# Fitting a helical minibinder to HPr

How does a binder cover exposed hydrocarbon while also satisfying the polar groups right beside it? That is the problem posed by this site on HPr, a phosphocarrier protein of bacterial sugar uptake. Leucine, isoleucine and methionine sit next to histidine, arginine, serine and exposed backbone, groups that are costly to take out of water without a new partner.

The target is: MARSFTFVVTDPNGLHARPASELVSKAQACQSQVTVGLGESVADAKSILGIMGLGVKCGDMLTVRVEGKDEESAAQNLERFFKENLK

Our 94-residue starting binder is: SNEEEFEEALKELGLKSEKEFVKWFLKGGLLEYAKKLGVSEEEYEDTLEFYKLAKKEIEEALAKGGEEAEKAVEKLKLFFLNFLKREAEREAQQ

Folding the sequences together gives this model.
Amino acid sequence: MARSFTFVVTDPNGLHARPASELVSKAQACQSQVTVGLGESVADAKSILGIMGLGVKCGDMLTVRVEGKDEESAAQNLERFFKENLK
Amino acid sequence: SNEEEFEEALKELGLKSEKEFVKWFLKGGLLEYAKKLGVSEEEYEDTLEFYKLAKKEIEEALAKGGEEAEKAVEKLKLFFLNFLKREAEREAQQ
């Protein structure tokens, strides 16, 4: 069973390139598949092109889904990342 | 439309095709362009981080070819159009 959490972006610049790059790097370090959803749009979190293509703005609610061998620890680390860097 | 906007972007860069745009990007063209526009130090650092990851992603997709290459290039084009739009809005607010 996959792990998921939601997060509301409060950074005035949304999910801009620097935090997006950090997210992608952390997702790439996971064995699990990681996706970020915005409404009906879904992007592979291991792809900087995918993440930037979502066009996440301040106030948007993201759904992060983590599925794989390390899904528990990866989801915890990713949720901590969002809370510390995109709040 | 995005296709019309991309054609205008190519003309502004002095490029003739999507292939030239991809080559330009892979050689660090976006970084040089950001400097030319005078983006903030913070925005340049963001652009550099994007470039490092996107270059690798594009190179891998091109090596696979086909639909994967096409999708990656289309996402890059969209990123660049959004980059131009954001910079135009910033300048208009000065």

The binder's helix 4 runs from HPr's His16 and Arg18 to its hydrophobic patch of Ile48, Leu49 and Met52, where helix 5 joins in. Every structure and binding change here is computed by a model, and none is measured. Each trial edits the working design, the best so far, and residues belong to the binder unless assigned to the target.

## 1. Asp46Tyr/Leu53Val

We begin on helix 4. Asp46 hydrogen-bonds to HPr's His16 and Arg18 backbone and forms a salt bridge with that arginine, while Leu53 rests against HPr's Ser21 and Ile48. The pair is predicted to weaken binding greatly. Tyr46 merely touches the arginine, and Val53 keeps only the isoleucine. Lost polar bonds and thinner packing may both contribute.

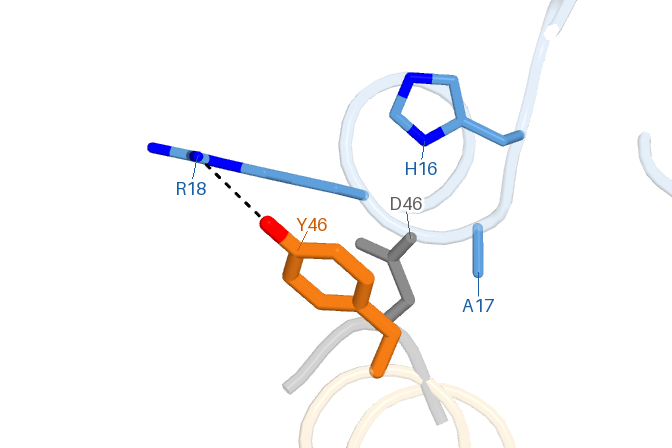
Asp46Tyr, with the old side chain gray, the new one orange, and HPr's His16, Ala17 and Arg18 blue. Throughout, dashed lines are the polar contacts of just the one model drawn; some don't hold up in repeat predictions, and the text doesn't count them.

## 2. Glu45Lys/Phe79Lys

Glu45 grazes HPr's Arg18, and Phe79, on helix 5, covers HPr's Met52. Predicted binding weakens. Lys79 still reaches the methionine, but Phe50 and Leu76 each lose a hydrophobic contact, and Lys45 sits near the arginine. Both charge repulsion and a charged group on a greasy patch are plausible costs.

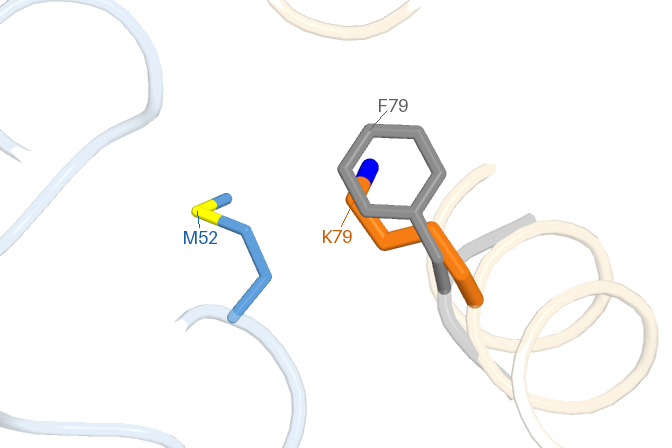
Phe79Lys beside HPr's Met52.

## 3. Glu57Gly/Leu76Lys

Glu57, on helix 4, hydrogen-bonds to HPr's Ser47 and Ile48 backbone, and Leu76, on helix 5, meets HPr's Leu49. These edits are predicted to weaken binding sharply. The model cannot place this variant reliably, so we have no new contacts to interpret.

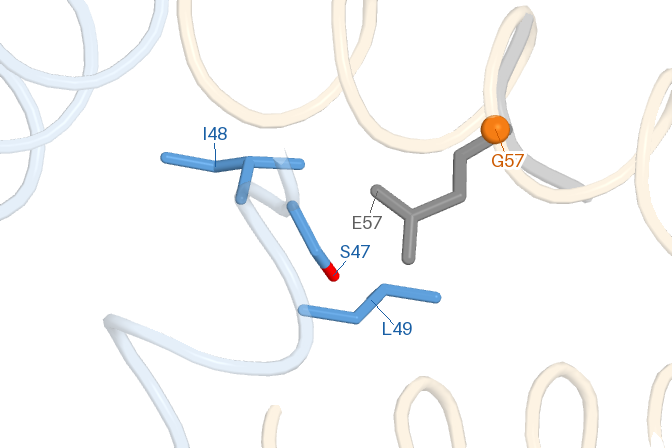
Glu57Gly laid onto the earlier pose, with HPr's Ser47, Ile48 and Leu49.

## 4. Asp46Glu/Asn82Gln

Now two side chains grow by one carbon: Asp46, bonded to HPr's His16 and Arg18, and Asn82, which has no steady partner on the target. The change is predicted to strengthen binding, and both edits enter the working design.

Glu46 keeps the histidine bond and engages the backbone of both Ala17 and Arg18 on HPr, while the salt bridge passes to Glu49. Glu57 adds a bond to HPr's Leu49 backbone, and Gln82 stays unattached. The longer acid may reach the backbone better, though neither edit is tested alone.

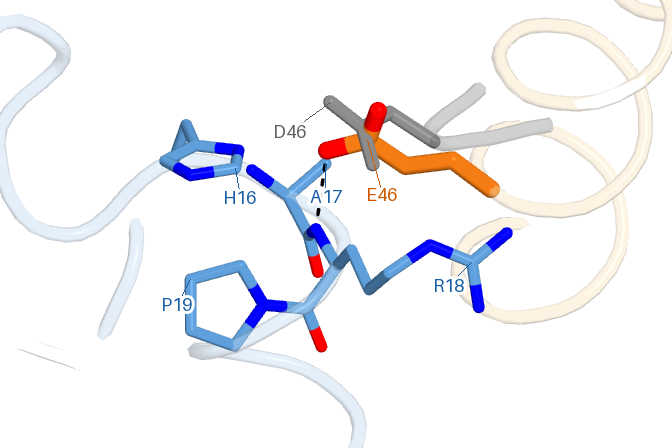
Asp46Glu with HPr's His16, Ala17, Arg18 and Pro19.

## 5. Glu45Asp/Ala72Trp

Glu45 only brushes HPr's Arg18, as Ala72 on helix 5 does HPr's Leu49. Binding is predicted to weaken greatly. Asp45 loses touch, yet Trp72 lies against HPr's Leu49 and Gly50, and helix 4 gains packing. The contacts do not explain so large a loss.

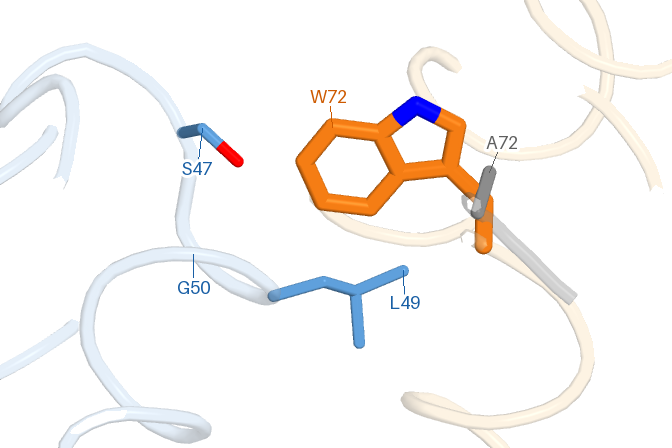
Ala72Trp near HPr's Ser47, Leu49 and Gly50.

## 6. Glu46Gln/Glu57Met

Glu46 bonds to HPr's His16 and the adjoining backbone, and Glu57 does likewise at HPr's Ser47. Replacing both is predicted to weaken binding severely, and no dependable complex emerges. Glutamine can still hydrogen-bond, but neither replacement is charged, which may loosen both attachment points.

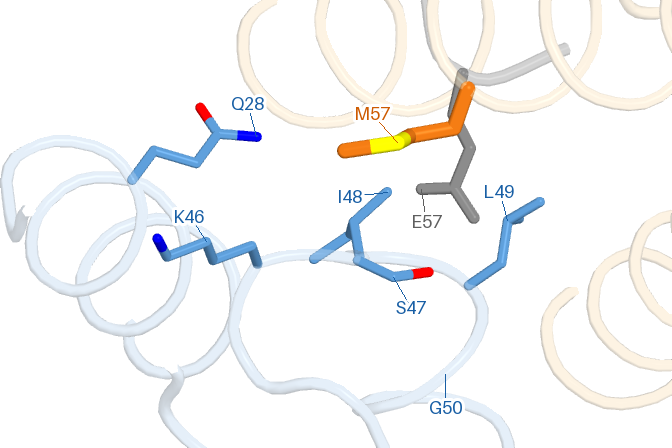
Glu57Met with HPr's Gln28 and Lys46 through Gly50.

## 7. Glu57Gly/Lys75Gly

Here glycine replaces Glu57, with its bonds around HPr's Ser47, and Lys75, which leans from helix 5 onto HPr's Leu49. The model predicts weakened binding. Both glycines make only faint contact. Ala54, Ala72 and Leu78 gain packing, but the bond to HPr's His16 and the salt bridge to its Arg18 vanish, suggesting that the binder shifts at the expense of distant polar contacts.

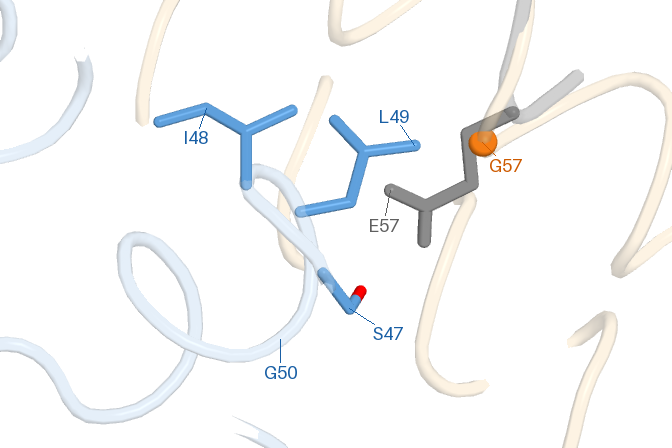
Glu57Gly opposite HPr's Ser47 through Gly50.

## 8. Glu57Lys/Leu76Arg

Glu57 bonds to HPr's Ser47 and nearby backbone, while Leu76 now just skims HPr's Leu49. With these two positive charges, predicted binding weakens greatly. The binder's placement is uncertain, but one likely difficulty is that lysine cannot accept hydrogen bonds as glutamate does.

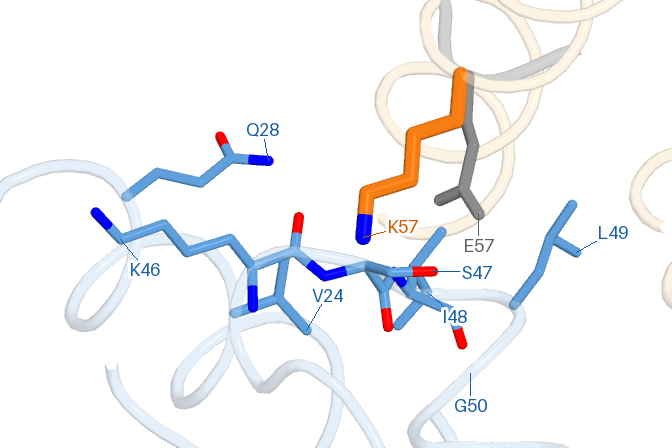
Glu57Lys laid onto the earlier pose, with HPr's Val24, Gln28 and Lys46 through Gly50.

## 9. Glu57Tyr/Gln82Tyr

Tyrosines take the places of Glu57, the partner of HPr's Ser47, and the unattached Gln82 on helix 5. This is predicted to weaken binding by a wide margin. No trustworthy arrangement is found, and we cannot separate the missing carboxylate from the added bulk.

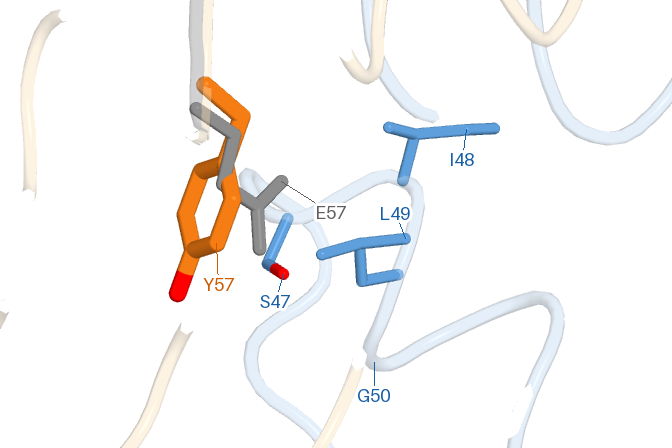
Glu57Tyr with HPr's Ser47 through Gly50.

## 10. Ala54Met/Leu76Ile

Ala54, on helix 4, lightly touches HPr's Ile48 and Leu49, and Leu76 grazes the latter. The prediction is a large weakening of binding. Met54 presses on both target residues, but Ile76 loses contact, and the polar links to HPr's His16 and Arg18 side chains break. Perhaps extra bulk at position 54 wedges the helix out of place.

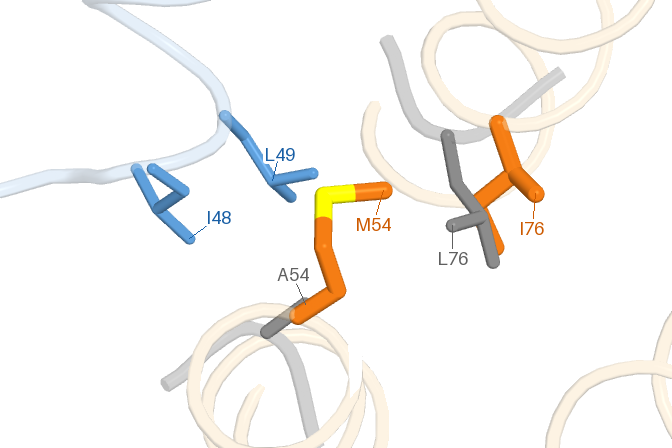
Ala54Met/Leu76Ile around HPr's Ile48 and Leu49.

## 11. Ala54Arg/Leu76Ala

The same two residues, both at the edge of HPr's Leu49, now become arginine and alanine. Binding is predicted to weaken steeply, with no reliable fit between the proteins. A long, charged side chain probably suits this hydrophobic spot poorly, although shortening Leu76 could matter too.

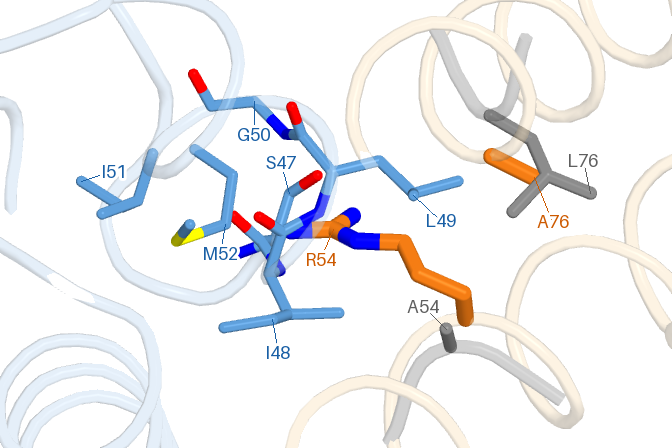
Ala54Arg/Leu76Ala laid onto the earlier pose, with HPr's Ser47 through Met52.

## 12. Glu46Gln/Glu57Asn

Amides replace the two acids that bond around HPr's His16 and Ser47. Together they are predicted to weaken binding greatly, leaving the geometry unresolved. Neutral amides generally accept hydrogen bonds less strongly than carboxylates, and asparagine also has less reach, either of which may contribute.

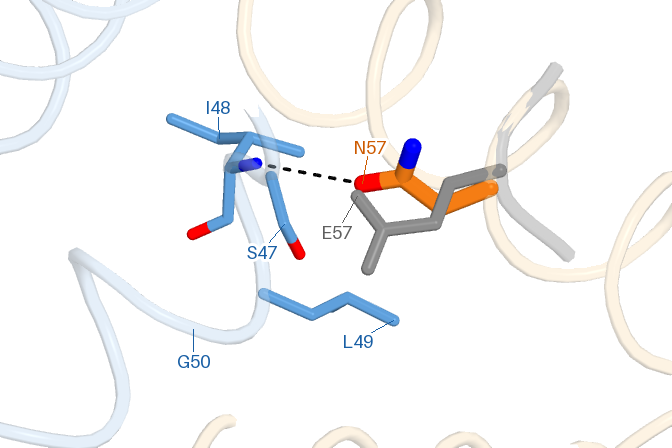
Glu57Asn facing HPr's Ser47 through Gly50.

## 13. Leu53Tyr/Leu76Phe

Leu53 sits against HPr's Ser21, Val24 and Ile48, while Leu76 scarcely reaches HPr's Leu49. The aromatic pair is predicted to weaken binding. Tyr53 keeps the same neighbours and Phe76 makes fuller contact, but Glu49 trades its salt bridge for a hydrogen bond to HPr's Ser21. Accommodating the rings may cost more than their packing returns.

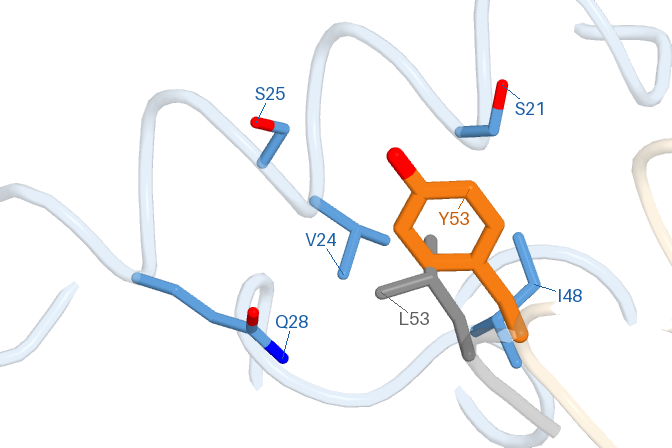
Leu53Tyr among HPr's Ser21, Val24, Ser25, Gln28 and Ile48.

## 14. Glu49Ile

Glu49, on helix 4, forms a salt bridge with HPr's Arg18 and also lies near HPr's Glu22. This single edit is predicted to strengthen binding, so it joins the working design. Ile49 settles against HPr's Ala17 and Arg18, and Glu46 gains packing on HPr's His16. Nonpolar contact and relief from a nearby like charge apparently outweigh the lost salt bridge.

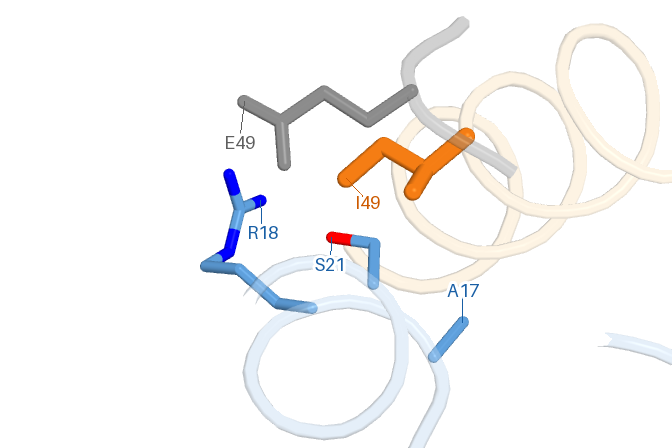
Glu49Ile beside HPr's Ala17, Arg18 and Ser21.

## 15. Ile58Leu

Ile58, on helix 4, rests on HPr's Leu49. Swapping it for its isomer leaves predicted binding essentially unchanged, and the working design keeps isoleucine. Leu58 makes lighter contact, perhaps offset by gains at Glu57, Lys75 and Gln82.

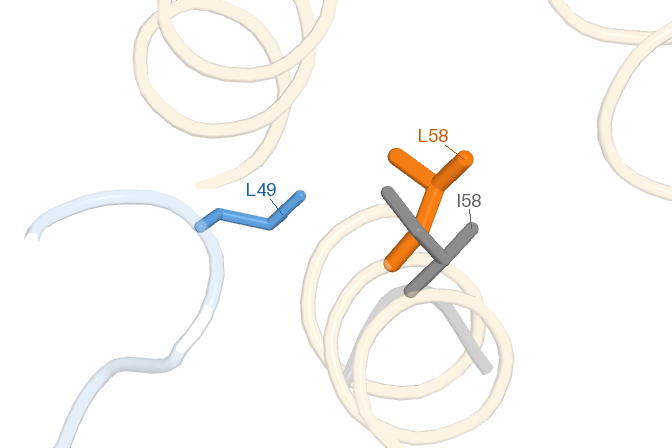
Ile58Leu next to HPr's Leu49.

## 16. Ala72Val/Gln82Asn

Ala72 brushes HPr's Leu49, and Gln82 by now hydrogen-bonds to HPr's Gly53 backbone. Binding is predicted to stay about level, and neither edit is kept. Val72 remains peripheral and Asn82 loses the bond, which suggests that this bond contributes little.

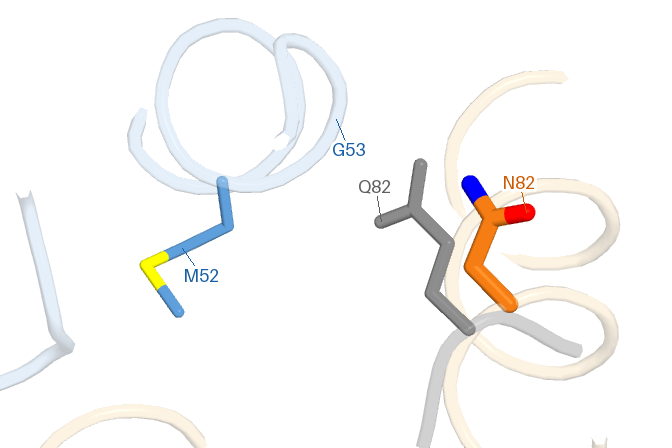
Gln82Asn with HPr's Met52 and Gly53.

## 17. Glu57Met

Glu57, bonded to HPr's Ser47 and Ile48 backbone, now changes on its own. Methionine is predicted to weaken binding. It lies along HPr's Ser47, Ile48 and Leu49 but makes neither hydrogen bond. This is our cleanest evidence that packing at this position does not make up for the carboxylate.

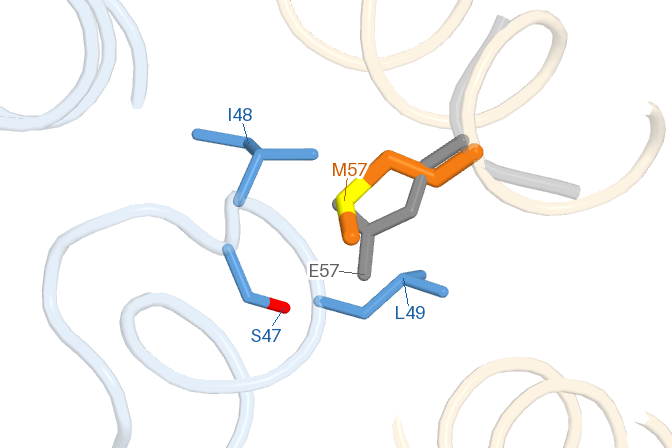
Glu57Met with HPr's Ser47, Ile48 and Leu49.

## 18. Phe50Val/Ala54Gly

On helix 4, Phe50 spans HPr's Ile48, Leu49 and Met52, and Ala54 now rests on that leucine. Shrinking both is predicted to strengthen binding, and the working design takes both edits. Val50 meets HPr's Ala17 and Met52, Gly54 only skims the patch, and Lys75, Phe79 and Gln82 gain contacts. Less bulk may let helix 5 seat better, though the credit belongs to the pair.

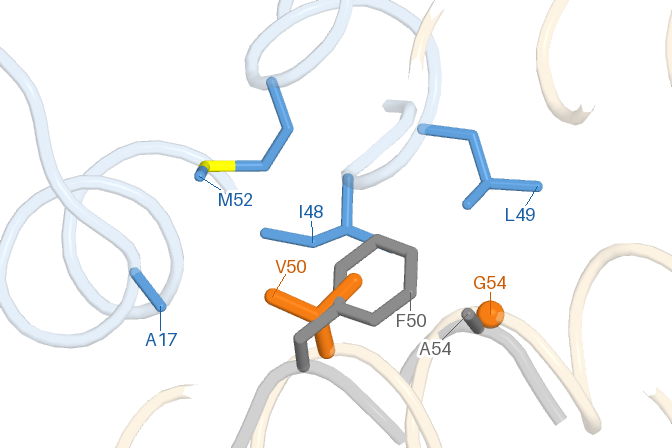
Phe50Val/Ala54Gly with HPr's Ala17, Ile48, Leu49 and Met52.

## 19. Lys75Ile/Leu78Phe

On helix 5, Lys75 stretches across HPr's Ser47, Leu49 and Gly50, and Leu78 grazes HPr's Gly53. Predicted binding weakens greatly. Ile75 contacts HPr's Leu49 and Gly53, and Phe78 reaches HPr's Gly55. Across the interface, Glu46 loses the salt bridge it has by now formed with HPr's Arg18, and Val50 leaves HPr's Ala17. The new side chains may tilt the binder away from that end.

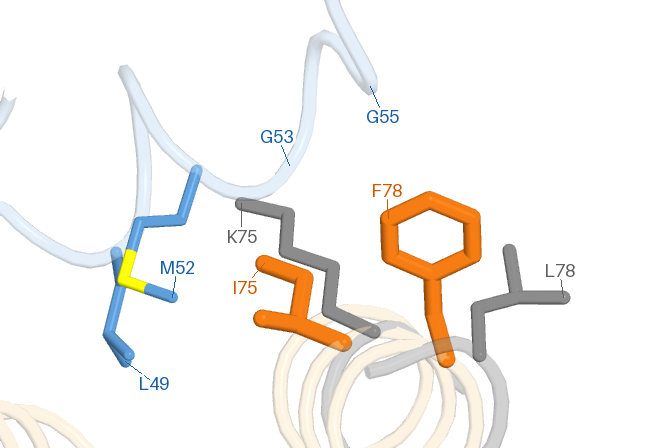
Lys75Ile/Leu78Phe, with the old binder laid onto the new pose, near HPr's Leu49, Met52, Gly53 and Gly55.

## What HPr asks of a binder

The best design comes from trial 18. It carries Asp46Glu/Glu49Ile/Phe50Val/Ala54Gly/Asn82Gln, has a confidently modelled interface, and is predicted to bind far more strongly than the start.

Its sequence is: SNEEEFEEALKELGLKSEKEFVKWFLKGGLLEYAKKLGVSEEEYEETLIVYKLGKKEIEEALAKGGEEAEKAVEKLKLFFLQFLKREAEREAQQ

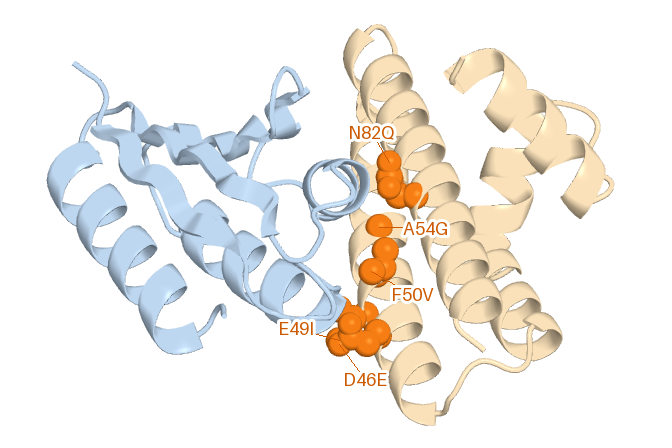
The final complex, with HPr pale blue, the binder pale orange, and side chains that differ from the start as orange spheres.

The predictions favor two glutamate anchors on helix 4: Glu46 at HPr's His16, Ala17 and Arg18, and Glu57 at HPr's Ser47 and Ile48 backbone. Between them they favor modest aliphatic side chains, Ile49, Val50 and Leu53, with glycine at position 54. Ile58, Lys75, Leu76 and Phe79 surround HPr's Leu49, and Phe79 also covers HPr's Met52. At the rim, Arg86 bonds to the backbone of HPr's Asn13 and Val56, and Glu89 pairs with HPr's Lys57, though no trial tests either position.

The predictions argue against removing the anchoring carboxylates, adding positive charge against the hydrophobic patch, or putting bulky residues at positions 54 and 72, with the caution that most of this evidence comes from paired edits. Overall, they favor packing that is compact enough to keep both anchors seated.